# Reshaping a minibinder for a DUF7674 protein

How does a small helical protein hold on to a surface that mixes acidic side chains with aromatic rings? Carboxylates are costly to take out of water unless they find polar partners, while rings favor close, nonpolar cover. This site, on a DUF7674 domain-containing protein from Bacillota, presents both, mostly on helices. The target sequence may be just one domain of that protein.

Target: MTSKELNKQLIYEFPKLKDAYTDEVSWQEGDDTGSHTVYGDVFTPHIRKTIENKDDEEIAKIFSYIENTLNMEDEYADEVISFSVLESIAELLKGEQWTDKFIKDRTKKILIEIG

Starting minibinder, 72 residues: MARFEKLLAEALADATDEDELRDFYRLLRQYLKAVARGDRKAARRTRWKLLDEAYYIKEKKKKKKKKKKKKQ

Predicted complex (target, then binder):
């Protein structure tokens, strides 16, 4: 997958992130901005806020999206999810055990590897 | 070799352009400086940009391979 495709997928599933995405990419390469940067600066803060608010419904959607993206078995998408999303929130998730029931198999394996 | 470091090493091996190498080393230096001064925000952002630069280098190599193949 290209960065453009992976970024478009995120905003399609989370339209509420459109404004944050636009702000993030407007000073950079626009829609060609790399997905490590976009997911790190846009998606990961949304995940942190969702966990802070204890929003069960949204966190279930977030982890479903993450697992579905990993299920594509695309090397670039896997790297983006692993390095820019899961690595960034792994420590937070350790303190938020209520989230465990939403974390699916491929995501769980990566979080274990992170430690 | 850790997965992050392996990805960076592969990008360096694939780089064929002086501009790519200069940008990669600039981002790497920025990352290491941010880590050394304890600036976690800057370290995360530069790490993400470094990963994106590595992806760009890999994709550019794939495009050169495609162009070479079309001459048959």
């Amino acid at each position: 997958m290209t960065s453009k495709e992976l970024n478009k997928q995120l905003i399609y599933e989370f339209p509420k992130l459109k404004d944050a995405y636009t702000d993030e990419v407007s000073w950079q390469e626009g829609d060609d901005t790399g997905s490590h940067t976009v997911y790190g600066d846009v998606f990961t803060p949304h995940i942190r806020k969702t966990i802070e608010n204890k929003d069960d419904e949204e966190i279930a959607k977030i982890f479903s999206y993450i697992e579905n993206t990993l299920n594509m078995e695309d090397e670039y998408a896997d790297e983006v999810i692993s390095f820019s999303v899961l690595e960034s929130i792994a420590e937070l998730l350790k303190g938020e055990q209520w989230t465990d029931k939403f974390i699916k198999d491929r995501t769980k394996k990566i979080l274990i590897e992170i430690g | 070799m850790a997965r992050f470091e392996k990805l960076l090493a592969e990008a360096l091996a694939d780089a064929t352009d002086e501009d790519e190498l200069r940008d990669f080393y600039r981002l790497l230096r920025q990352y290491l400086k941010a880590v050394a001064r304890g600036d976690r925000k800057a370290a995360r952002r530069t790490r993400w940009k470094l990963l994106d630069e590595a992806y760009y280098i890999k994709e550019k190599k794939k495009k050169k391979k495609k162009k070479k193949k079309k001459k048959q």

All structures and outcomes here come from computation, not from measured binding. Each round makes replacements in the binder and compares the variant with the parent sequence, the best design up to that point.

## Round 1: Asp52Leu

Q: Is Asp52Leu predicted to weaken or strengthen binding?

A: It weakens predicted binding, and the parent sequence stays. Asp52, on the binder's third helix, lies against target Gly34 and His36. It hydrogen-bonds to the backbone of His36 and Thr37, and to the Thr37 side chain. Leucine is similar in size but cannot make these bonds, which may be why the variant has no reliable modelled placement.

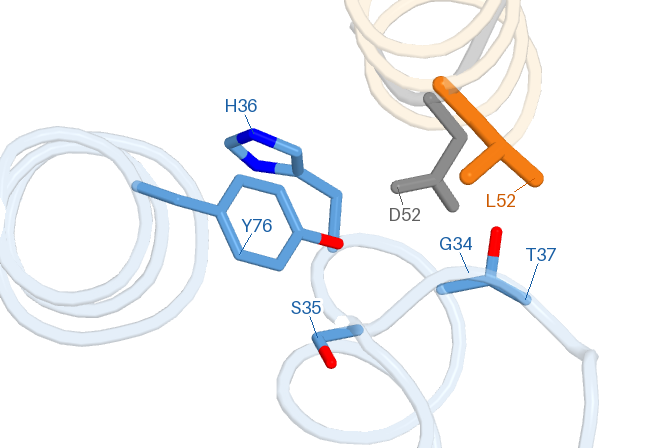
Asp52Leu, overlaid on the parent's pose near target Gly34, Ser35, His36, Thr37 and Tyr76, with the old side chain gray, the new one orange and target residues blue. Only one of the repeated predictions is pictured each time, with dashes for its possible hydrogen bonds; only those that persist from model to model count as bonds in the text.

## Round 2: Trp48Lys

Q: I need a binder at least as good as the parent sequence. Does Trp48Lys clear that bar in the model?

A: Yes, it roughly matches the parent, though a tie is not carried forward. Binder Trp48, also on the third helix, covers target His36, Gly40, Asp41 and Ser84. Lysine lays its chain along His36, Thr37 and Gly40 and forms a salt bridge with Asp41. The charge pair plausibly makes up for losing the ring and the Ser84 contact.

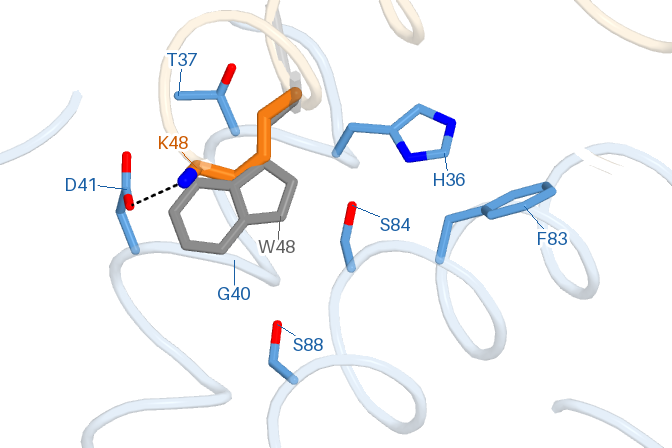
Trp48Lys among target His36, Thr37, Gly40, Asp41 and Ser84.

## Round 3: Trp48Phe

Q: Would you expect Trp48Phe to help the binder engage the target?

A: Yes, it should help, and it enters the parent sequence. Phenylalanine keeps tryptophan's target partners and adds Thr37, suggesting that the smaller ring fits this patch better. Binder Arg47 also gains a hydrogen bond to the backbone of target Phe83, although binder Phe4 and Leu7 lose their contacts with target Phe83 and Glu79, respectively.

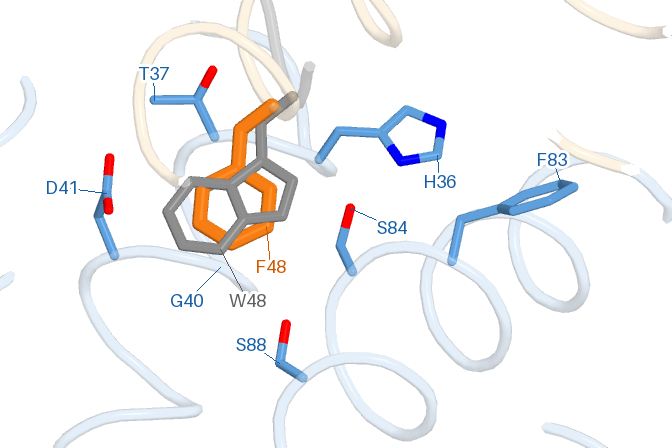
Trp48Phe beside target His36, Thr37, Gly40, Asp41, Phe83 and Ser84.

## Round 4: Leu51Glu

Q: In the computational model, does Leu51Glu tighten or loosen the complex?

A: It loosens the modelled complex greatly and is dropped. Binder Leu51, a helical turn beyond Phe48, rests on the rings of target His36 and Phe83. Glutamate would put a charge into that nonpolar contact, on an already acidic surface. That probably explains why no dependable docking arrangement emerges.

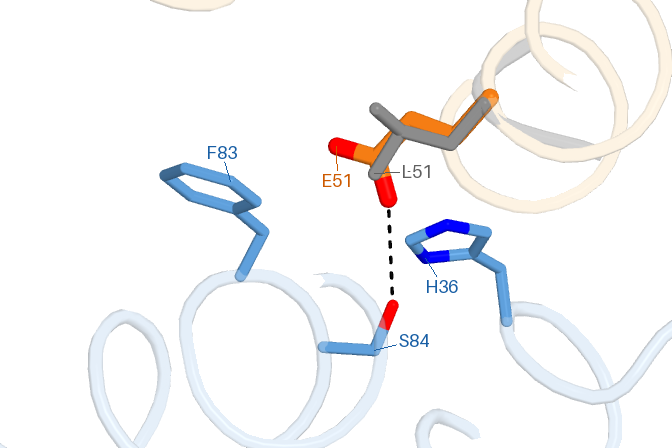
Leu51Glu next to target His36, Phe83 and Ser84.

## Round 5: Lys49Asp + Leu51Ile + Asp52Ala

Q: Does Lys49Asp + Leu51Ile + Asp52Ala weaken or strengthen predicted binding?

A: Predicted binding is much weaker, so none of these is kept. In the parent, binder Lys49 hydrogen-bonds to target Gln28, pairs with Glu29 and touches Thr37. Aspartate reverses that charge. Isoleucine moves the branch of the side chain facing target His36 and Phe83, and alanine removes the hydrogen-bonding group at binder position 52. The model cannot place this variant with confidence, and any of the replacements could be responsible.

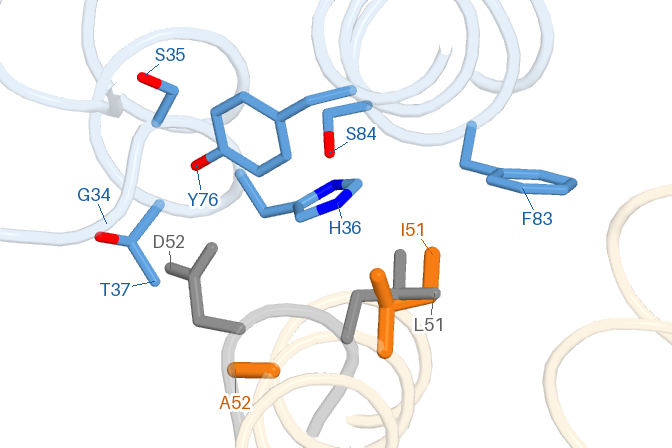
Asp52Ala and Leu51Ile near target Gly34, His36, Thr37, Tyr76 and Phe83.

## Round 6: Leu21Thr

Q: Is the Leu21Thr variant predicted to be at least as good as the parent sequence?

A: Yes, it is predicted to surpass the parent and takes its place. Position 21 lies on the binder's second helix, where neither residue makes a lasting target contact. Elsewhere, binder Asp52 loses its hydrogen bond to the backbone of target His36. The contacts do not explain the gain.

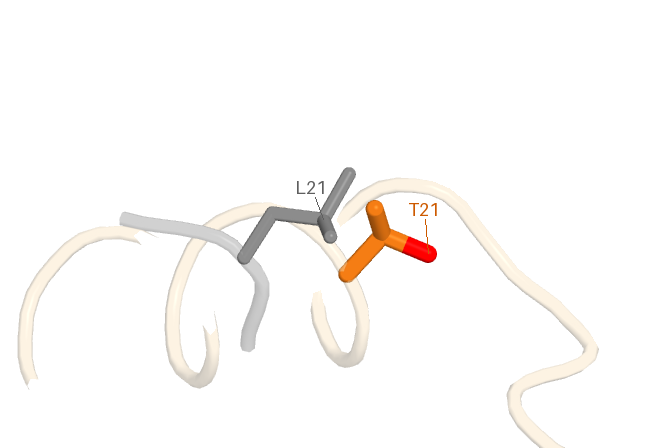
Leu21Thr, with no target residue near enough to be drawn.

## Round 7: Leu7Arg

Q: Should Leu7Arg be expected to help engagement?

A: Yes, it is expected to help, and it is carried forward. In the current parent, Leu7 on the binder's first helix touches target Phe83. Arginine preserves that contact, lies along target Glu79 and forms a salt bridge with it. A long chain with a positive tip seems well suited to a ring beside an acid. Meanwhile, binder Lys58 gives up its salt bridge to Glu79 and settles against target Glu75, and binder Lys49 loses its bond to target Gln28.

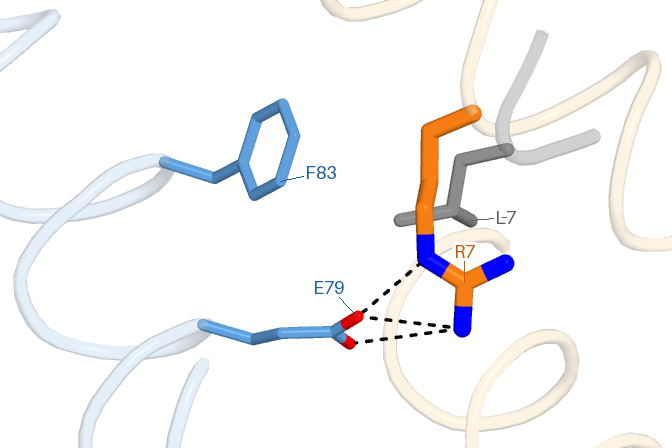
Leu7Arg beside target Glu79 and Phe83.

## Round 8: Phe48Leu

Q: Does the modelled complex tighten or loosen with Phe48Leu?

A: It loosens in the model, so phenylalanine stays. Leucine still touches target His36, Thr37, Gly40 and Ser84 but no longer reaches Asp41. Binder Arg3 and Arg7 also lose their packing on target Ile114 and Phe83, respectively. New hydrogen bonds from binder Lys49 and Asp52 apparently do not compensate for the reduced coverage.

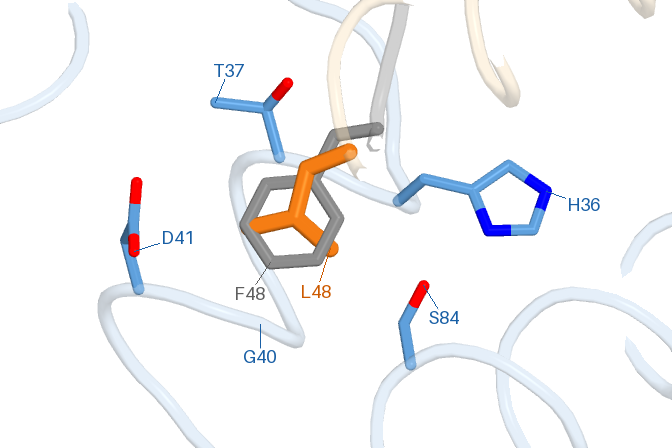
Phe48Leu among target His36, Thr37, Gly40, Asp41 and Ser84.

## Round 9: Tyr25Thr + Arg45Lys + Lys66Ala

Q: Is binding predicted to be weaker or stronger with Tyr25Thr + Arg45Lys + Lys66Ala?

A: It is predicted to be stronger, and all three join the parent sequence. Binder positions 25 and 66, on the second and third helices, make no persistent target contact before or after. Binder Arg45 had been touching only target Trp27. Lysine keeps that contact and forms salt bridges with target Glu24 and Asp41, as arginine did in the starting design. Their return is a plausible cause, but no variant isolates it.

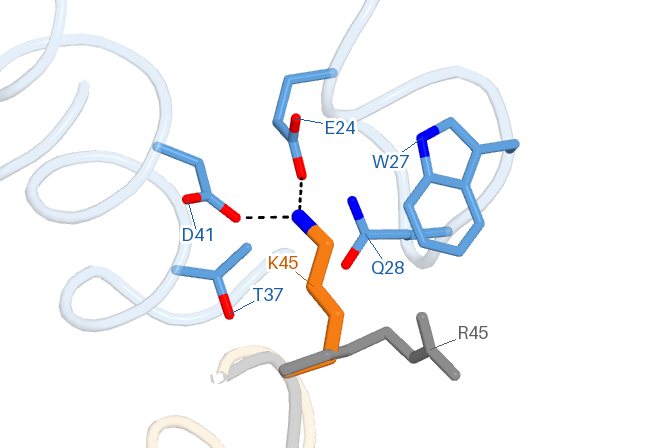
Arg45Lys near target Glu24, Trp27, Gln28, Thr37 and Asp41.

## Round 10: Tyr55Gln

Q: Does Tyr55Gln meet the standard of the parent sequence in the predictions?

A: No, it is predicted to fall short and is set aside. Tyr55, farther along the binder's third helix, lies against target Glu75 and Tyr76, whereas glutamine touches only Tyr76. Binder Arg3 also loses target Ser82 and Ile114, and binder Lys45 leaves target Trp27, though Lys49 and Asp52 of the binder gain contacts. The broad ring may help seat the whole binder.

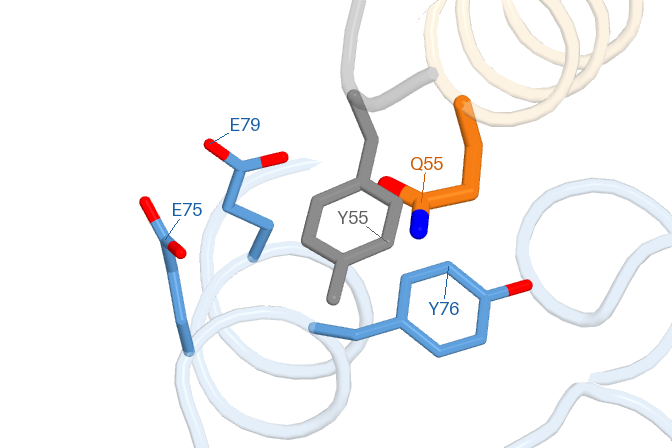
Tyr55Gln beside target Glu75, Tyr76 and Glu79.

## Round 11: Ala42Leu

Q: Would you expect Ala42Leu to aid engagement with the target?

A: No, predicted engagement seems unaffected, and the parent sequence is retained. Position 42 is on the binder's third helix, but neither side chain stays in touch with the target. The added nonpolar bulk apparently has nothing there to grip.

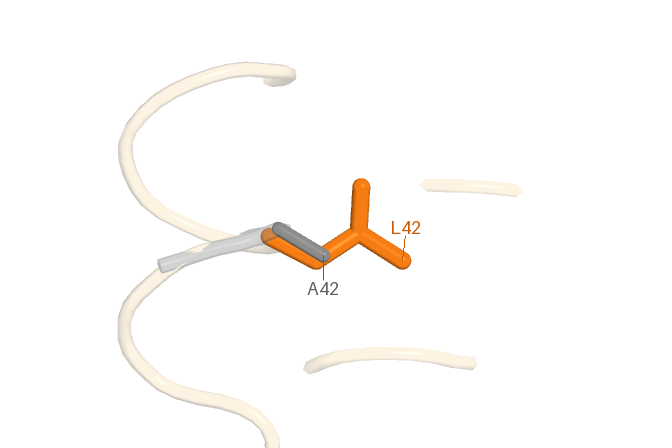
Ala42Leu, with no target residue within drawing range.

## Round 12: Arg44Glu

Q: Is the computed complex tighter or looser with Arg44Glu?

A: The computed complex is far looser, so arginine stays. Binder Arg44, a turn before Phe48, forms a salt bridge with target Asp41. Glutamate holds no target contact, and binder Lys58 also loses its packing against target Glu75. The charge reversal probably costs twice, removing an attraction and bringing an acid near an acid.

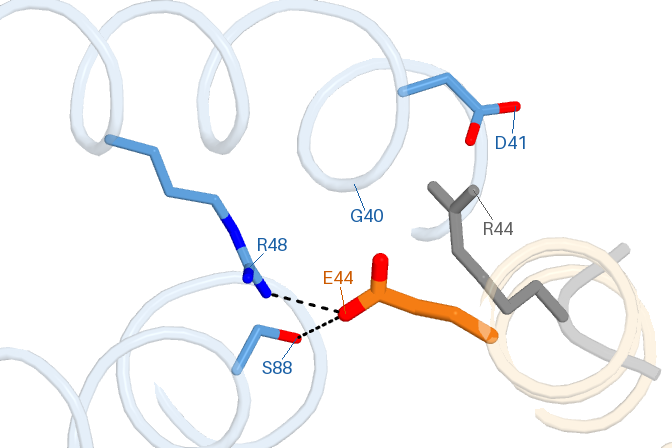
Arg44Glu near target Gly40, Asp41, Arg48 and Ser88.

## Round 13: Asp52Leu

Q: On the present parent sequence, does Asp52Leu weaken or strengthen predicted binding?

A: It weakens predicted binding sharply and is discarded. Binder Asp52 now rests on target His36 and hydrogen-bonds to target Tyr76. As in round 1, leucine leaves the model without a trustworthy pose. Although aspartate's partners have changed, this position still seems to need a polar group.

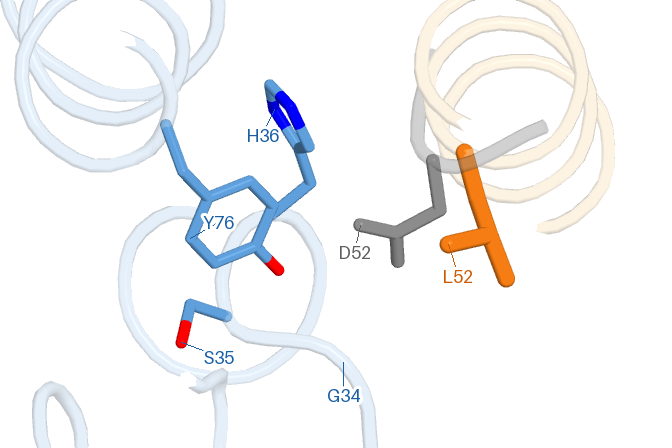
Asp52Leu, overlaid on the parent's pose near target Gly34, Ser35, His36 and Tyr76.

## Round 14: Arg7Gln + Arg47His + Asp52Glu

Q: Is Arg7Gln + Arg47His + Asp52Glu predicted to hold its own against the parent sequence?

A: No, it falls short in the prediction, and none of these is adopted. Binder Gln7 still touches target Phe83 but offers Glu79 a hydrogen bond in place of a salt bridge. Binder His47 loses both arginine's salt bridge to target Glu87 and its bond to the Phe83 backbone. Binder Glu52 keeps the bond to target Tyr76 and adds bonds to the backbone of Ser35 and His36, while binder Phe48 slips off target Ser84. The lost charge pairs may outweigh the new bonds, but the effects cannot be separated.

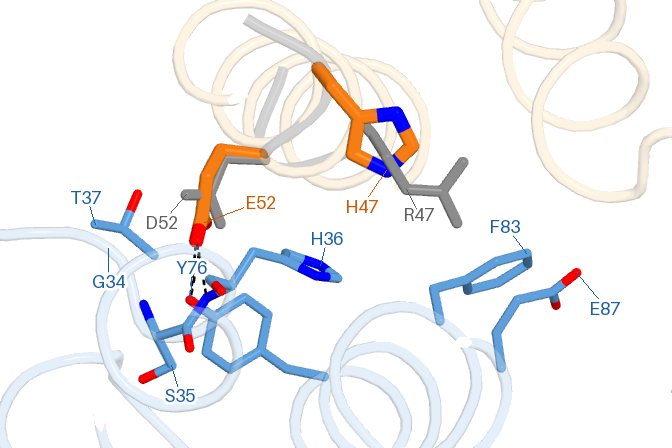
Asp52Glu and Arg47His with target Ser35, His36, Tyr76, Phe83 and Glu87.

## Round 15: Phe48Leu

Q: Would you expect Phe48Leu to help the present parent sequence engage the target?

A: No, it should hinder engagement severely, and it is not kept. This time leucine misses target Ser84 as well as Asp41, and binder Arg3 and Tyr55 lose target Ile114 and Glu75, respectively. Binder Asp52 again gains backbone hydrogen bonds, without rescuing the variant. Of the residues tried at binder position 48, only phenylalanine spans target Thr37, Asp41 and Ser84 together, which may explain its advantage.

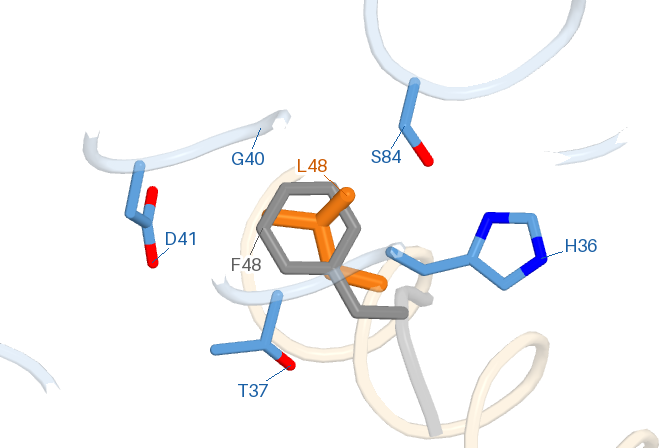
Phe48Leu against target His36, Thr37, Gly40, Asp41 and Ser84.

## Round 16: Arg3Leu + Lys45Asn + Tyr55Val

Q: In the model, does Arg3Leu + Lys45Asn + Tyr55Val tighten or loosen the complex?

A: It loosens the modelled complex greatly, and the parent sequence stands. Arg3, on the binder's first helix, hydrogen-bonds to target Ser82, pairs with Glu87 and touches Phe83 and Ile114. Leucine could supply only the packing. Asparagine lacks the charge binder Lys45 offers target Glu24 and Asp41, and valine lacks the ring binder Tyr55 sets against target Glu75 and Tyr76. No convincing pose remains, and the loss cannot be assigned to one replacement.

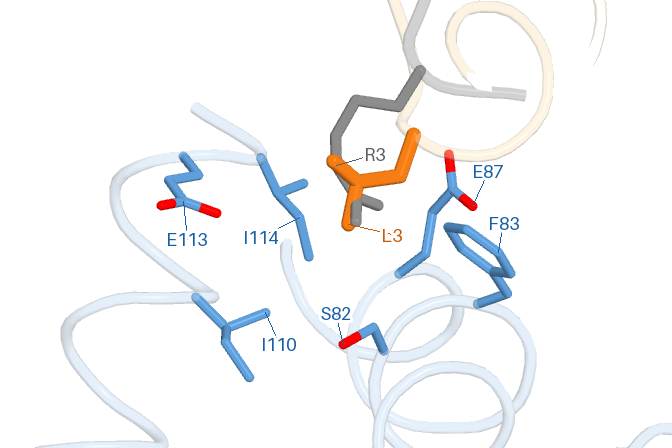
Arg3Leu near target Ser82, Phe83, Glu87 and Ile114.

## The resulting design

The best design comes from round 9 and carries Leu7Arg + Leu21Thr + Tyr25Thr + Arg45Lys + Trp48Phe + Lys66Ala. It is predicted to bind far better than the starting design, and its interface is modelled with confidence.

Final sequence: MARFEKRLAEALADATDEDETRDFTRLLRQYLKAVARGDRKAARKTRFKLLDEAYYIKEKKKKKKAKKKKKQ

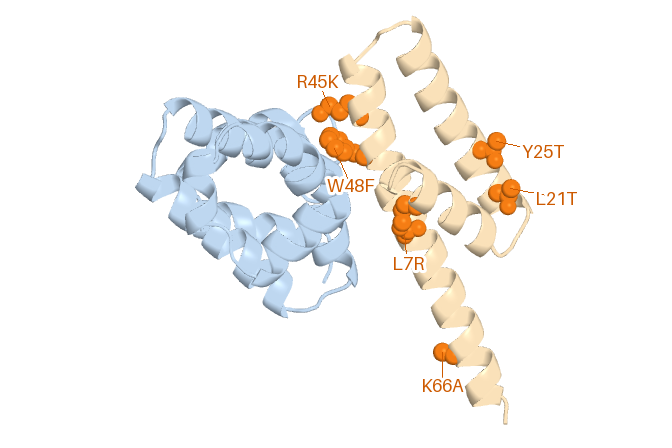
The whole final complex, with the target pale blue, the binder pale orange and the side chains that differ from the start as orange spheres.

## What this target wants from a binder

The predictions favor a center of close packing on the binder's third helix. Phenylalanine at 48 covers the target patch from His36 to Asp41 and reaches Ser84, leucine at 51 rests on target His36 and Phe83, and tyrosine at 55 meets target Glu75 and Tyr76. Beside them, aspartate at 52 supplies a hydrogen-bonding group.

Around that center, the predictions favor long, positive side chains facing the target's acids. The clearest evidence is for binder Arg7 with target Glu79 and binder Arg44 with target Asp41. Binder Lys45 pairs with target Glu24 and Asp41, and binder Arg3 and Arg47 with target Glu87, but these were changed only in combinations. Binder Lys58 and Lys62, both paired with target Glu75, were never varied. Threonine at binder position 21 is also favored, for reasons the contacts do not reveal.

The predictions argue against glutamate at binder position 44 or 51, leucine at 48 or 52, and glutamine at 55.